A phenylalanine lies among the strands that form the binding site on the target, a PqqD family protein from Jiangellaceae. With a methionine and an isoleucine it makes a hydrophobic patch, bordered by several acidic side chains.

The target sequence is: MAPVSRSAPAPAAAVREMDIDGEVTLFHEPTHTALVLNETAGDVWRLVDGERTVDEIVRLLASSYGASDDDVRAGVEAALDELVAHHVVDRPPSG

The starting binder, a helical minibinder of 92 residues, is: SMQEELLRRTEKFYDAVEYIVEVLKQFDDKTAKKLKKEFEKLIKILEKIYKEVEKDPKIKKETLELFDQTVKDIRKVVRNWLNYFAKRKGLQ

This is the structural model for those sequences.
């Protein structure tokens, strides 16, 4: 029996979150990389915990937005790609 | 209450700015030194605001105006700080 494949993005080590009056900024200390989050990226960031799968994040945000999972998935994936590119989120390979 | 919320917002700003200063201490070029001085000035203003708000639940108009201006100043200097690192990484 093969293990169930699971994609659960996690916050990277050494990321500092700063909330400047509703404008969330992340800073990855080892690479000196900074990212200002738009509303969707902020919502995704708050749900990333190394335990929730991408499917679970999509489901939660779709429910919150009153939209279908399919409507939300592309935006969630784009937000995760940006977070990974700025070194603030680690994605397992199966994700 | 407004007092509690203002204290909370001021503490968040103070913590963020203090962290940014600690990061900037790692760099010694002209731009980093200038940014550090600007943030250190903001730290002193945030300390003043905190003390004034903490003293009096009925917040003085002058203190509210100073807070509002300080928020604008923080956003400007933080954007300059973000641009500093973007320039170093070639991500302008």
């Amino acid at each position: 029996m093969a293990p169930v494949s699971r994609s659960a993005p996690a916050p990277a080590a050494a990321v500092r979150e700063m909330d400047i009056d509703g404008e969330v900024t992340l800073f990855h200390e080892p690479t000196h990389t900074a990212l200002v989050l738009n509303e969707t990226a902020g919502d995704v960031w708050r749900l990333v915990d190394g335990e929730r799968t991408v499917d679970e994040i999509v489901r939660l945000l779709a429910s919150s937005y009153g939209a279908s999972d399919d409507d939300v998935r592309a935006g969630v994936e784009a937000a995760l790609d940006e977070l990974v590119a700025h070194h603030v989120v680690d994605r397992p390979p199966s994700g | 209450s407004m007092q509690e919320e203002l204290l909370r917002r001021t503490e968040k700003f103070y913590d963020a700015v203090e962290y940014i200063v600690e990061v900037l201490k790692q760099f010694d070029d002209k731009t980093a030194k200038k940014l550090k001085k600007e943030f250190e000035k903001l730290i002193k203003i945030l300390e003043k605001i905190y003390k004034e708000v903490e003293k009096d639940p009925k917040i003085k108009k002058e203190t509210l105006e100073l807070f509002d201006q300080t928020v604008k100043d923080i956003r400007k200097v933080v954007r300059n700080w973000l641009n500093y690192f973007a320039k170093r990484k070639g991500l302008q």

All structures and binding changes here are computed, and none is measured at the bench. Mutations are always in the binder.

## Round 1: Phe85Leu

Compared with the starting design, the binder carrying Phe85Leu shows a predicted gain in affinity. On helix 3, the phenylalanine rests against target Phe27 and His32. Leucine keeps only the Phe27 contact, while binder Gln26 gains a hydrogen bond to target His32, which may suit the histidine better. This variant becomes the current lead.

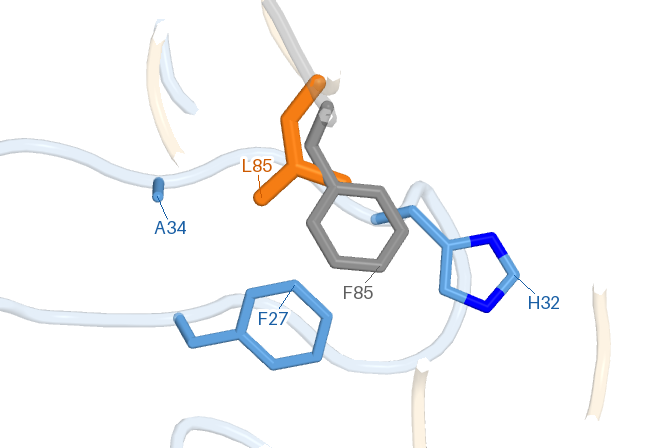
Phe85Leu beside target Phe27, His32 and Ala34, with the old side chain gray, the new one orange and the target residues blue. The close-ups each come from a single predicted structure, whose polar contacts are dashed; only those that persist from model to model count as bonds in the text.

## Round 2: Ala16Leu

Following Ala16Leu, the target is predicted to be bound about as well as by the current lead. This helix 1 alanine only grazes target Met18 and Ile20, whereas leucine packs against both. Other contacts come and go, with binder Ile20 losing target Met18, so the changes may cancel. Alanine stays.

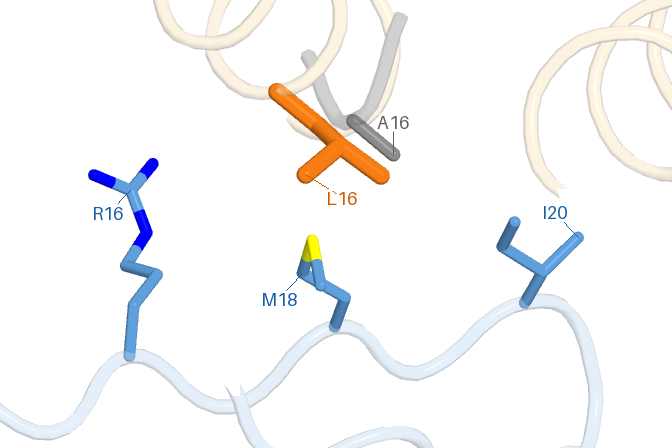
Ala16Leu with target Arg16, Met18 and Ile20.

## Round 3: Arg79Pro

Arg79Pro is expected to lower affinity sharply. The arginine only brushes target Glu23 in the current lead, yet the variant cannot be placed reliably on the target. Proline lacks a backbone amide hydrogen and probably disrupts helix 3. It is dropped.

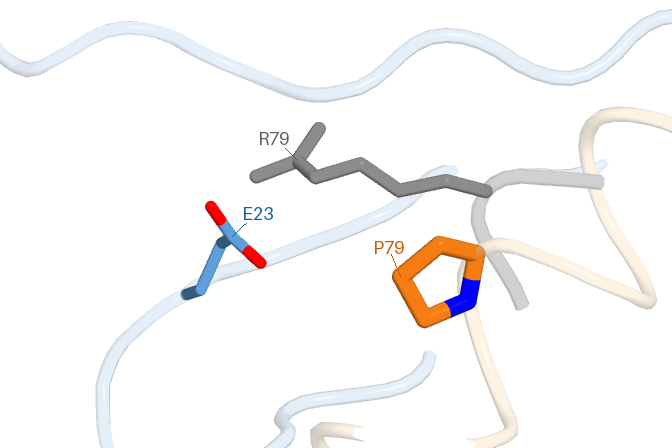
Arg79Pro near target Glu23.

## Round 4: Phe27Gln

In silico, Phe27Gln should leave affinity about where it is. The binder's loop phenylalanine leans on target His32, which glutamine scarcely reaches. That packing seems to contribute little, and the lead is unchanged.

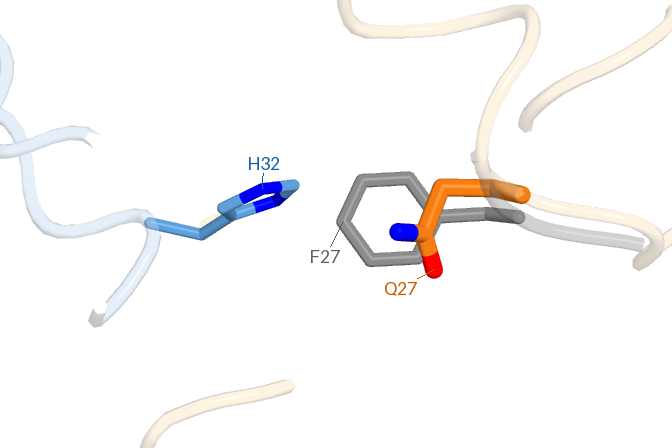
Binder Phe27Gln beside target His32.

## Round 5: Lys89Tyr

Set against the current lead, Lys89Tyr computes as worse. The helix 3 lysine donates a hydrogen bond to the backbone of target Thr31. Tyrosine instead lies against target His32, and binder Leu91 picks up target Thr33. The added packing apparently fails to repay the lost bond, so lysine stays.

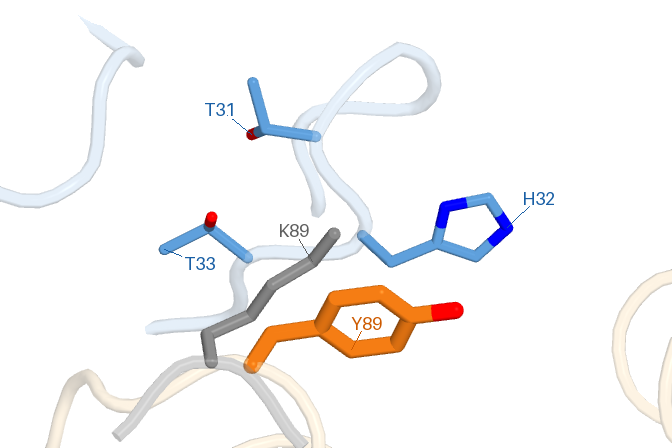
Lys89Tyr with target Thr31, His32 and Thr33.

## Round 6: Phe13Glu

Relative to the current lead, the binder carrying Phe13Glu shows little change in predicted affinity. On helix 1, phenylalanine covers target Ile20 and Asp21. Glutamate keeps the isoleucine contact and hydrogen-bonds to the aspartate's backbone, but repulsion between the two acids may offset that. It is not retained.

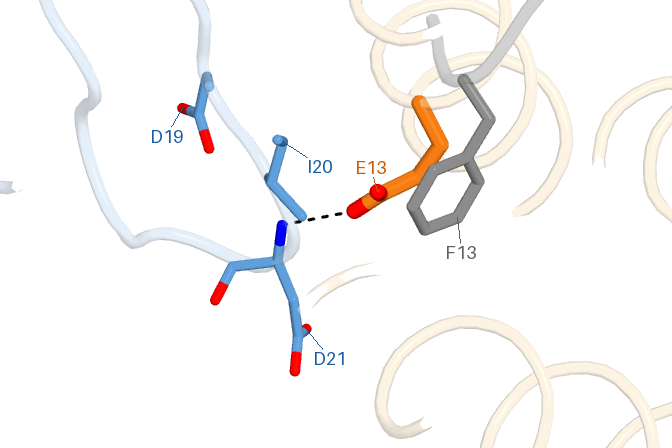
Phe13Glu facing target Asp19, Ile20 and Asp21.

## Round 7: Lys12Tyr + Leu85Ser

After Lys12Tyr + Leu85Ser, the target is predicted to be bound far more weakly. In the lead, Lys12 on helix 1 forms a salt bridge with target Asp19, and binder Leu85 meets target Phe27. The variant has no dependable modelled complex. Losing either interaction could contribute, and the pair is discarded without our knowing which.

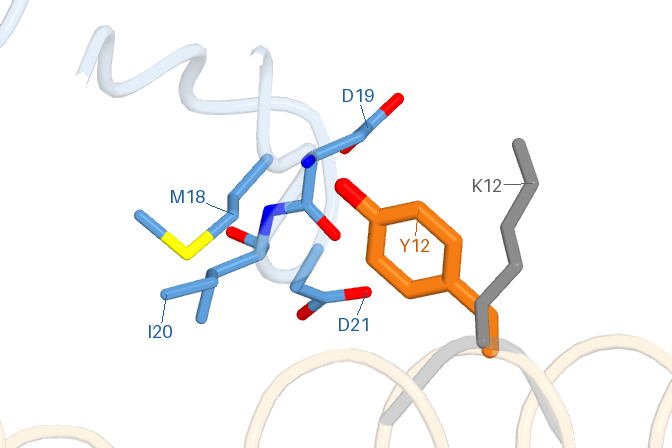
Lys12Tyr, overlaid on the earlier design's pose, with target Met18, Asp19, Ile20 and Asp21.

## Round 8: Phe13Leu + Arg75Asn

Phe13Leu + Arg75Asn is expected to raise affinity. Leucine preserves the phenylalanine's contacts with target Ile20 and Asp21. On helix 3, asparagine gives up the arginine's salt bridge to target Asp21 and hardly reaches target Ile20 and Glu23. Binder Lys89 also loses its bond to target Thr31. These contacts do not explain the gain, but both mutations go forward.

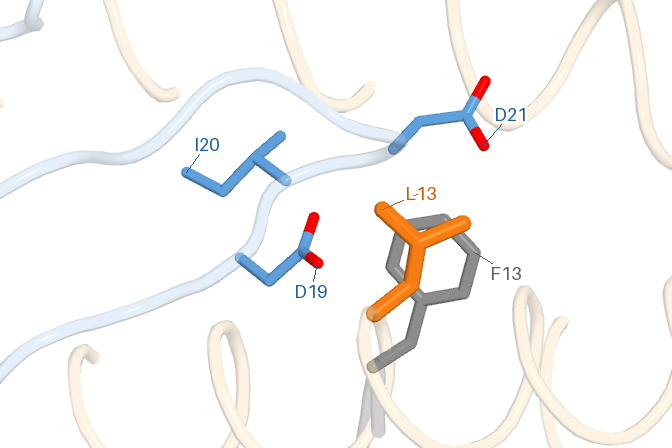
Phe13Leu beside target Asp19, Ile20 and Asp21.

## Round 9: Asn75Arg

In silico, Asn75Arg should raise affinity. Where asparagine made only glancing contact, the restored arginine hydrogen-bonds to the backbone of target Ile20 and Asp21, packs along target Ile20 and Glu23, and forms a salt bridge with that glutamate. Binder Phe67, Ile74 and Arg79 also gain contacts, though binder Val78 loses target Ile20.

This becomes the current lead. It differs from the round 1 lead only by Phe13Leu, so the leucine earns credit of its own.

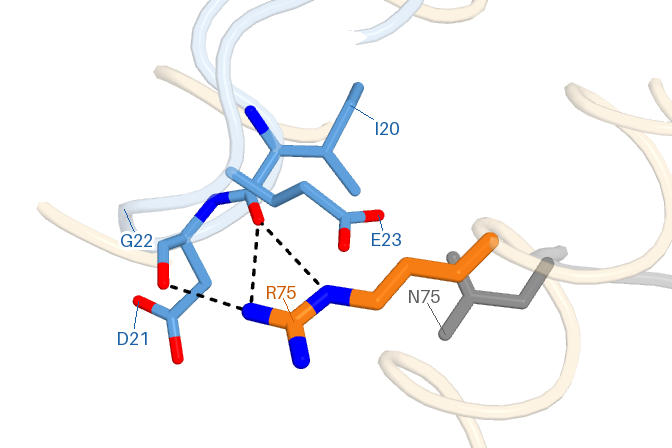
Asn75Arg with target Ile20, Asp21, Gly22 and Glu23.

## Round 10: Gln26Val + Arg75Met

Against the current lead, Gln26Val + Arg75Met computes as far worse. No trustworthy pose emerges. Valine on helix 1 cannot reproduce the glutamine's hydrogen bond to target His32, and methionine lacks the charge and donors that arginine offers target Ile20, Asp21 and Glu23. Either loss could matter, and neither mutation is kept.

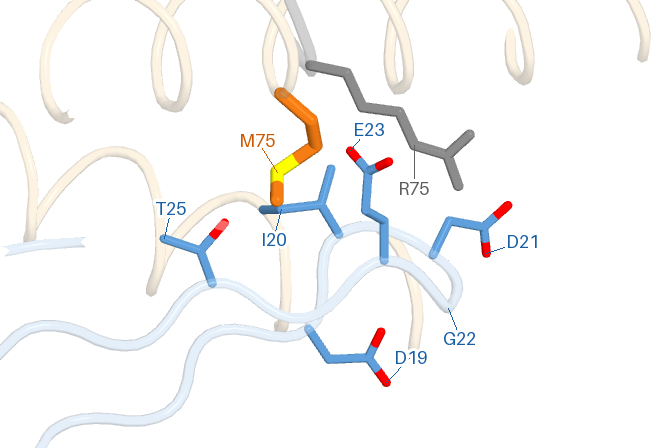
Arg75Met, overlaid on the earlier design's pose, with target residues including Ile20, Asp21 and Glu23.

## Round 11: Leu85Trp

Compared with the current lead, the binder carrying Leu85Trp has about the same predicted affinity. Tryptophan keeps the contact with target Phe27 and extends to target His32. Binder Lys89 gains a hydrogen bond to that histidine's backbone, while binder Gln26 loses its bond to the same residue. The trade looks even, and it argues against size alone explaining round 1. Leucine stays.

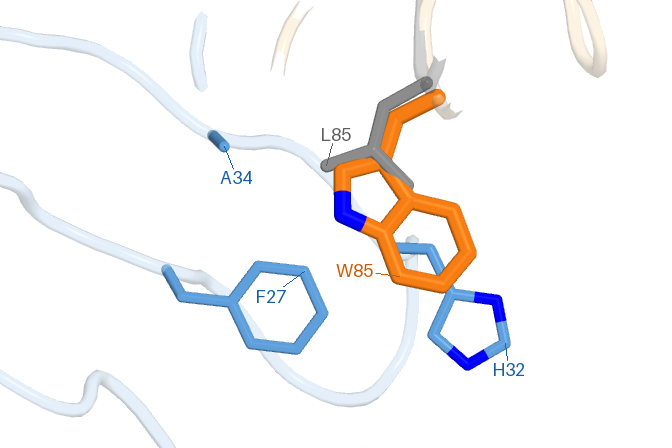
Leu85Trp near target Phe27, His32 and Ala34.

## Round 12: Lys12Thr

Following Lys12Thr, modelled binding is about as good as the current lead's. The salt bridge to target Asp19 gives way to simple packing against it, suggesting that this charge pair is dispensable. The lead keeps lysine.

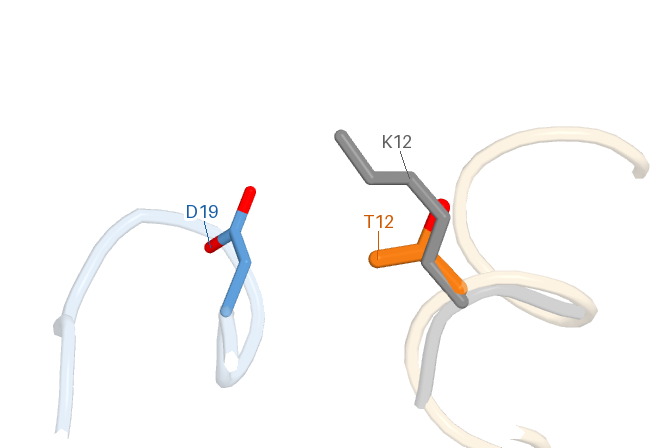
Lys12Thr beside target Asp19.

## Round 13: Val71Asn

Val71Asn is expected to lower affinity. Both side chains sit against target Asp21, and asparagine even adds a hydrogen bond, but further along helix 3, binder Leu82 loses target Leu35. Desolvating the amide may cost more than its bond returns. Valine remains.

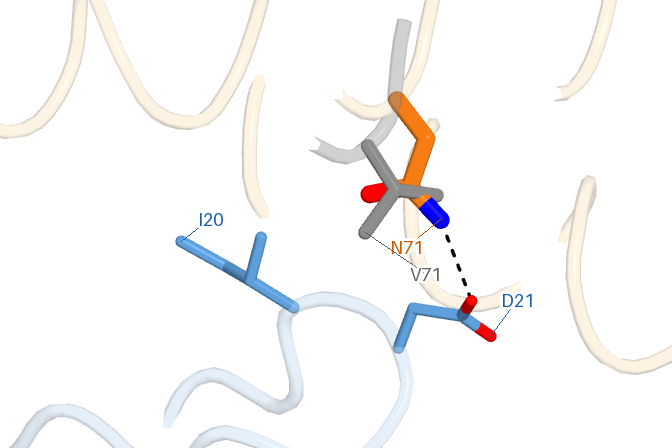
Val71Asn with target Ile20 and Asp21.

## Round 14: Ile20Leu

In silico, Ile20Leu should weaken binding greatly. Either isomer on helix 1 contacts target Met18, but with leucine, binder Phe27 loses target His32 and binder Leu82 loses target Leu35. The altered branching may shift how the helices seat, although these contacts hardly explain so large a drop. Isoleucine stays.

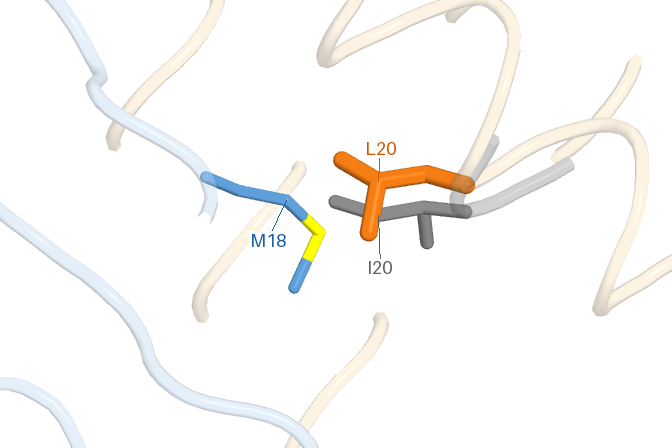
Binder Ile20Leu beside target Met18.

## Round 15: Leu82Val

With the current lead as reference, Leu82Val computes as better. The helix 3 leucine spans target Ala34, Leu35 and Val36. Valine touches only the alanine, and binder Arg79 now reaches target Val36. A shorter side chain may let the helix settle more comfortably against the strand. Valine is carried forward.

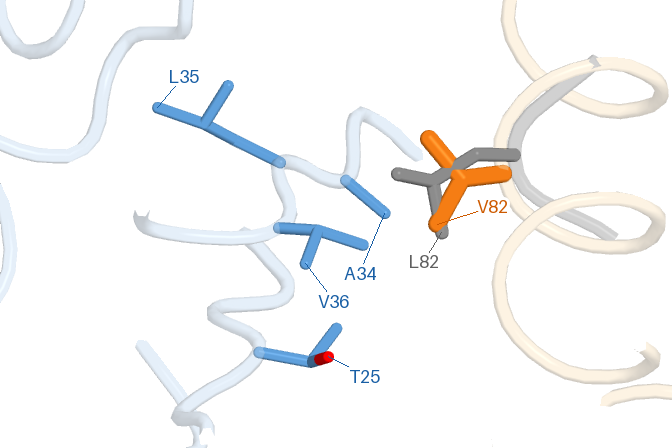
Leu82Val with target Thr25, Ala34, Leu35 and Val36.

## Round 16: Leu35Ile + Val78Thr

Next to the current lead, the binder carrying Leu35Ile + Val78Thr shows essentially unchanged predicted affinity. Binder position 35, on helix 2, has no consistent contact with the target in either form. On helix 3, valine meets target Ile20 and Thr25, while the similarly shaped threonine retains only Thr25. The pair appears tolerated but is not adopted.

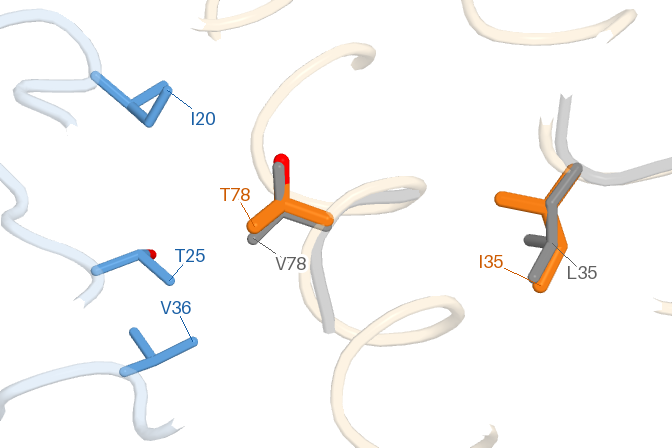
Binder Val78Thr + Leu35Ile, with target Ile20, Thr25 and Val36.

## The best design and what the target favors

The best design is the round 15 variant, which carries Phe13Leu + Leu82Val + Phe85Leu and is predicted to bind far better than the start, with a confidently modelled interface.

Its sequence is: SMQEELLRRTEKLYDAVEYIVEVLKQFDDKTAKKLKKEFEKLIKILEKIYKEVEKDPKIKKETLELFDQTVKDIRKVVRNWVNYLAKRKGLQ

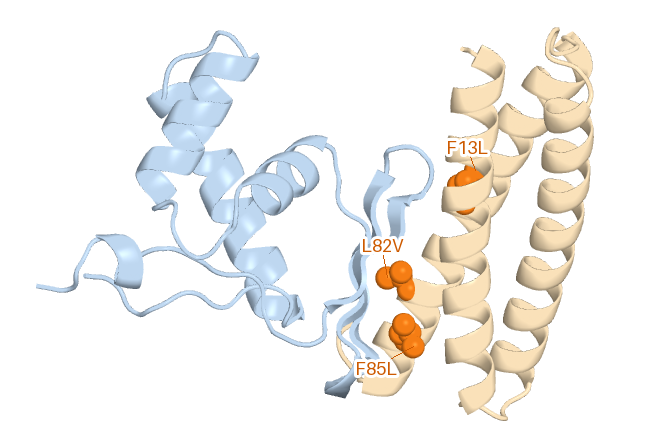
The whole final complex, with the target pale blue, the binder pale orange and the side chains that differ from the start as orange spheres.

The predictions favor two helices laying hydrophobic side chains across target Met18, Ile20, Phe27 and Ala34. In the binder, that means leucine at 13, isoleucine at 20, valine at 82, and leucine or tryptophan at 85. Binder Tyr19 and Trp81 also cover this patch, though neither is varied. Around the edge, the favored binder residues are Arg75, bonding to the backbone of target Ile20 and Asp21, Val71 against that aspartate, and Lys89 reaching the backbone of target Thr31. Binder Gln26 may help through target His32, but it is never tested alone. Binder positions 12, 16 and 27 allow some latitude.

The predictions disfavor proline at binder position 79, leucine at 20, asparagine at 71 and tyrosine at 89, as well as the pairs Lys12Tyr + Leu85Ser and Gln26Val + Arg75Met. On this surface they appear to reward a side chain's fit more than extra bulk or an added hydrogen bond.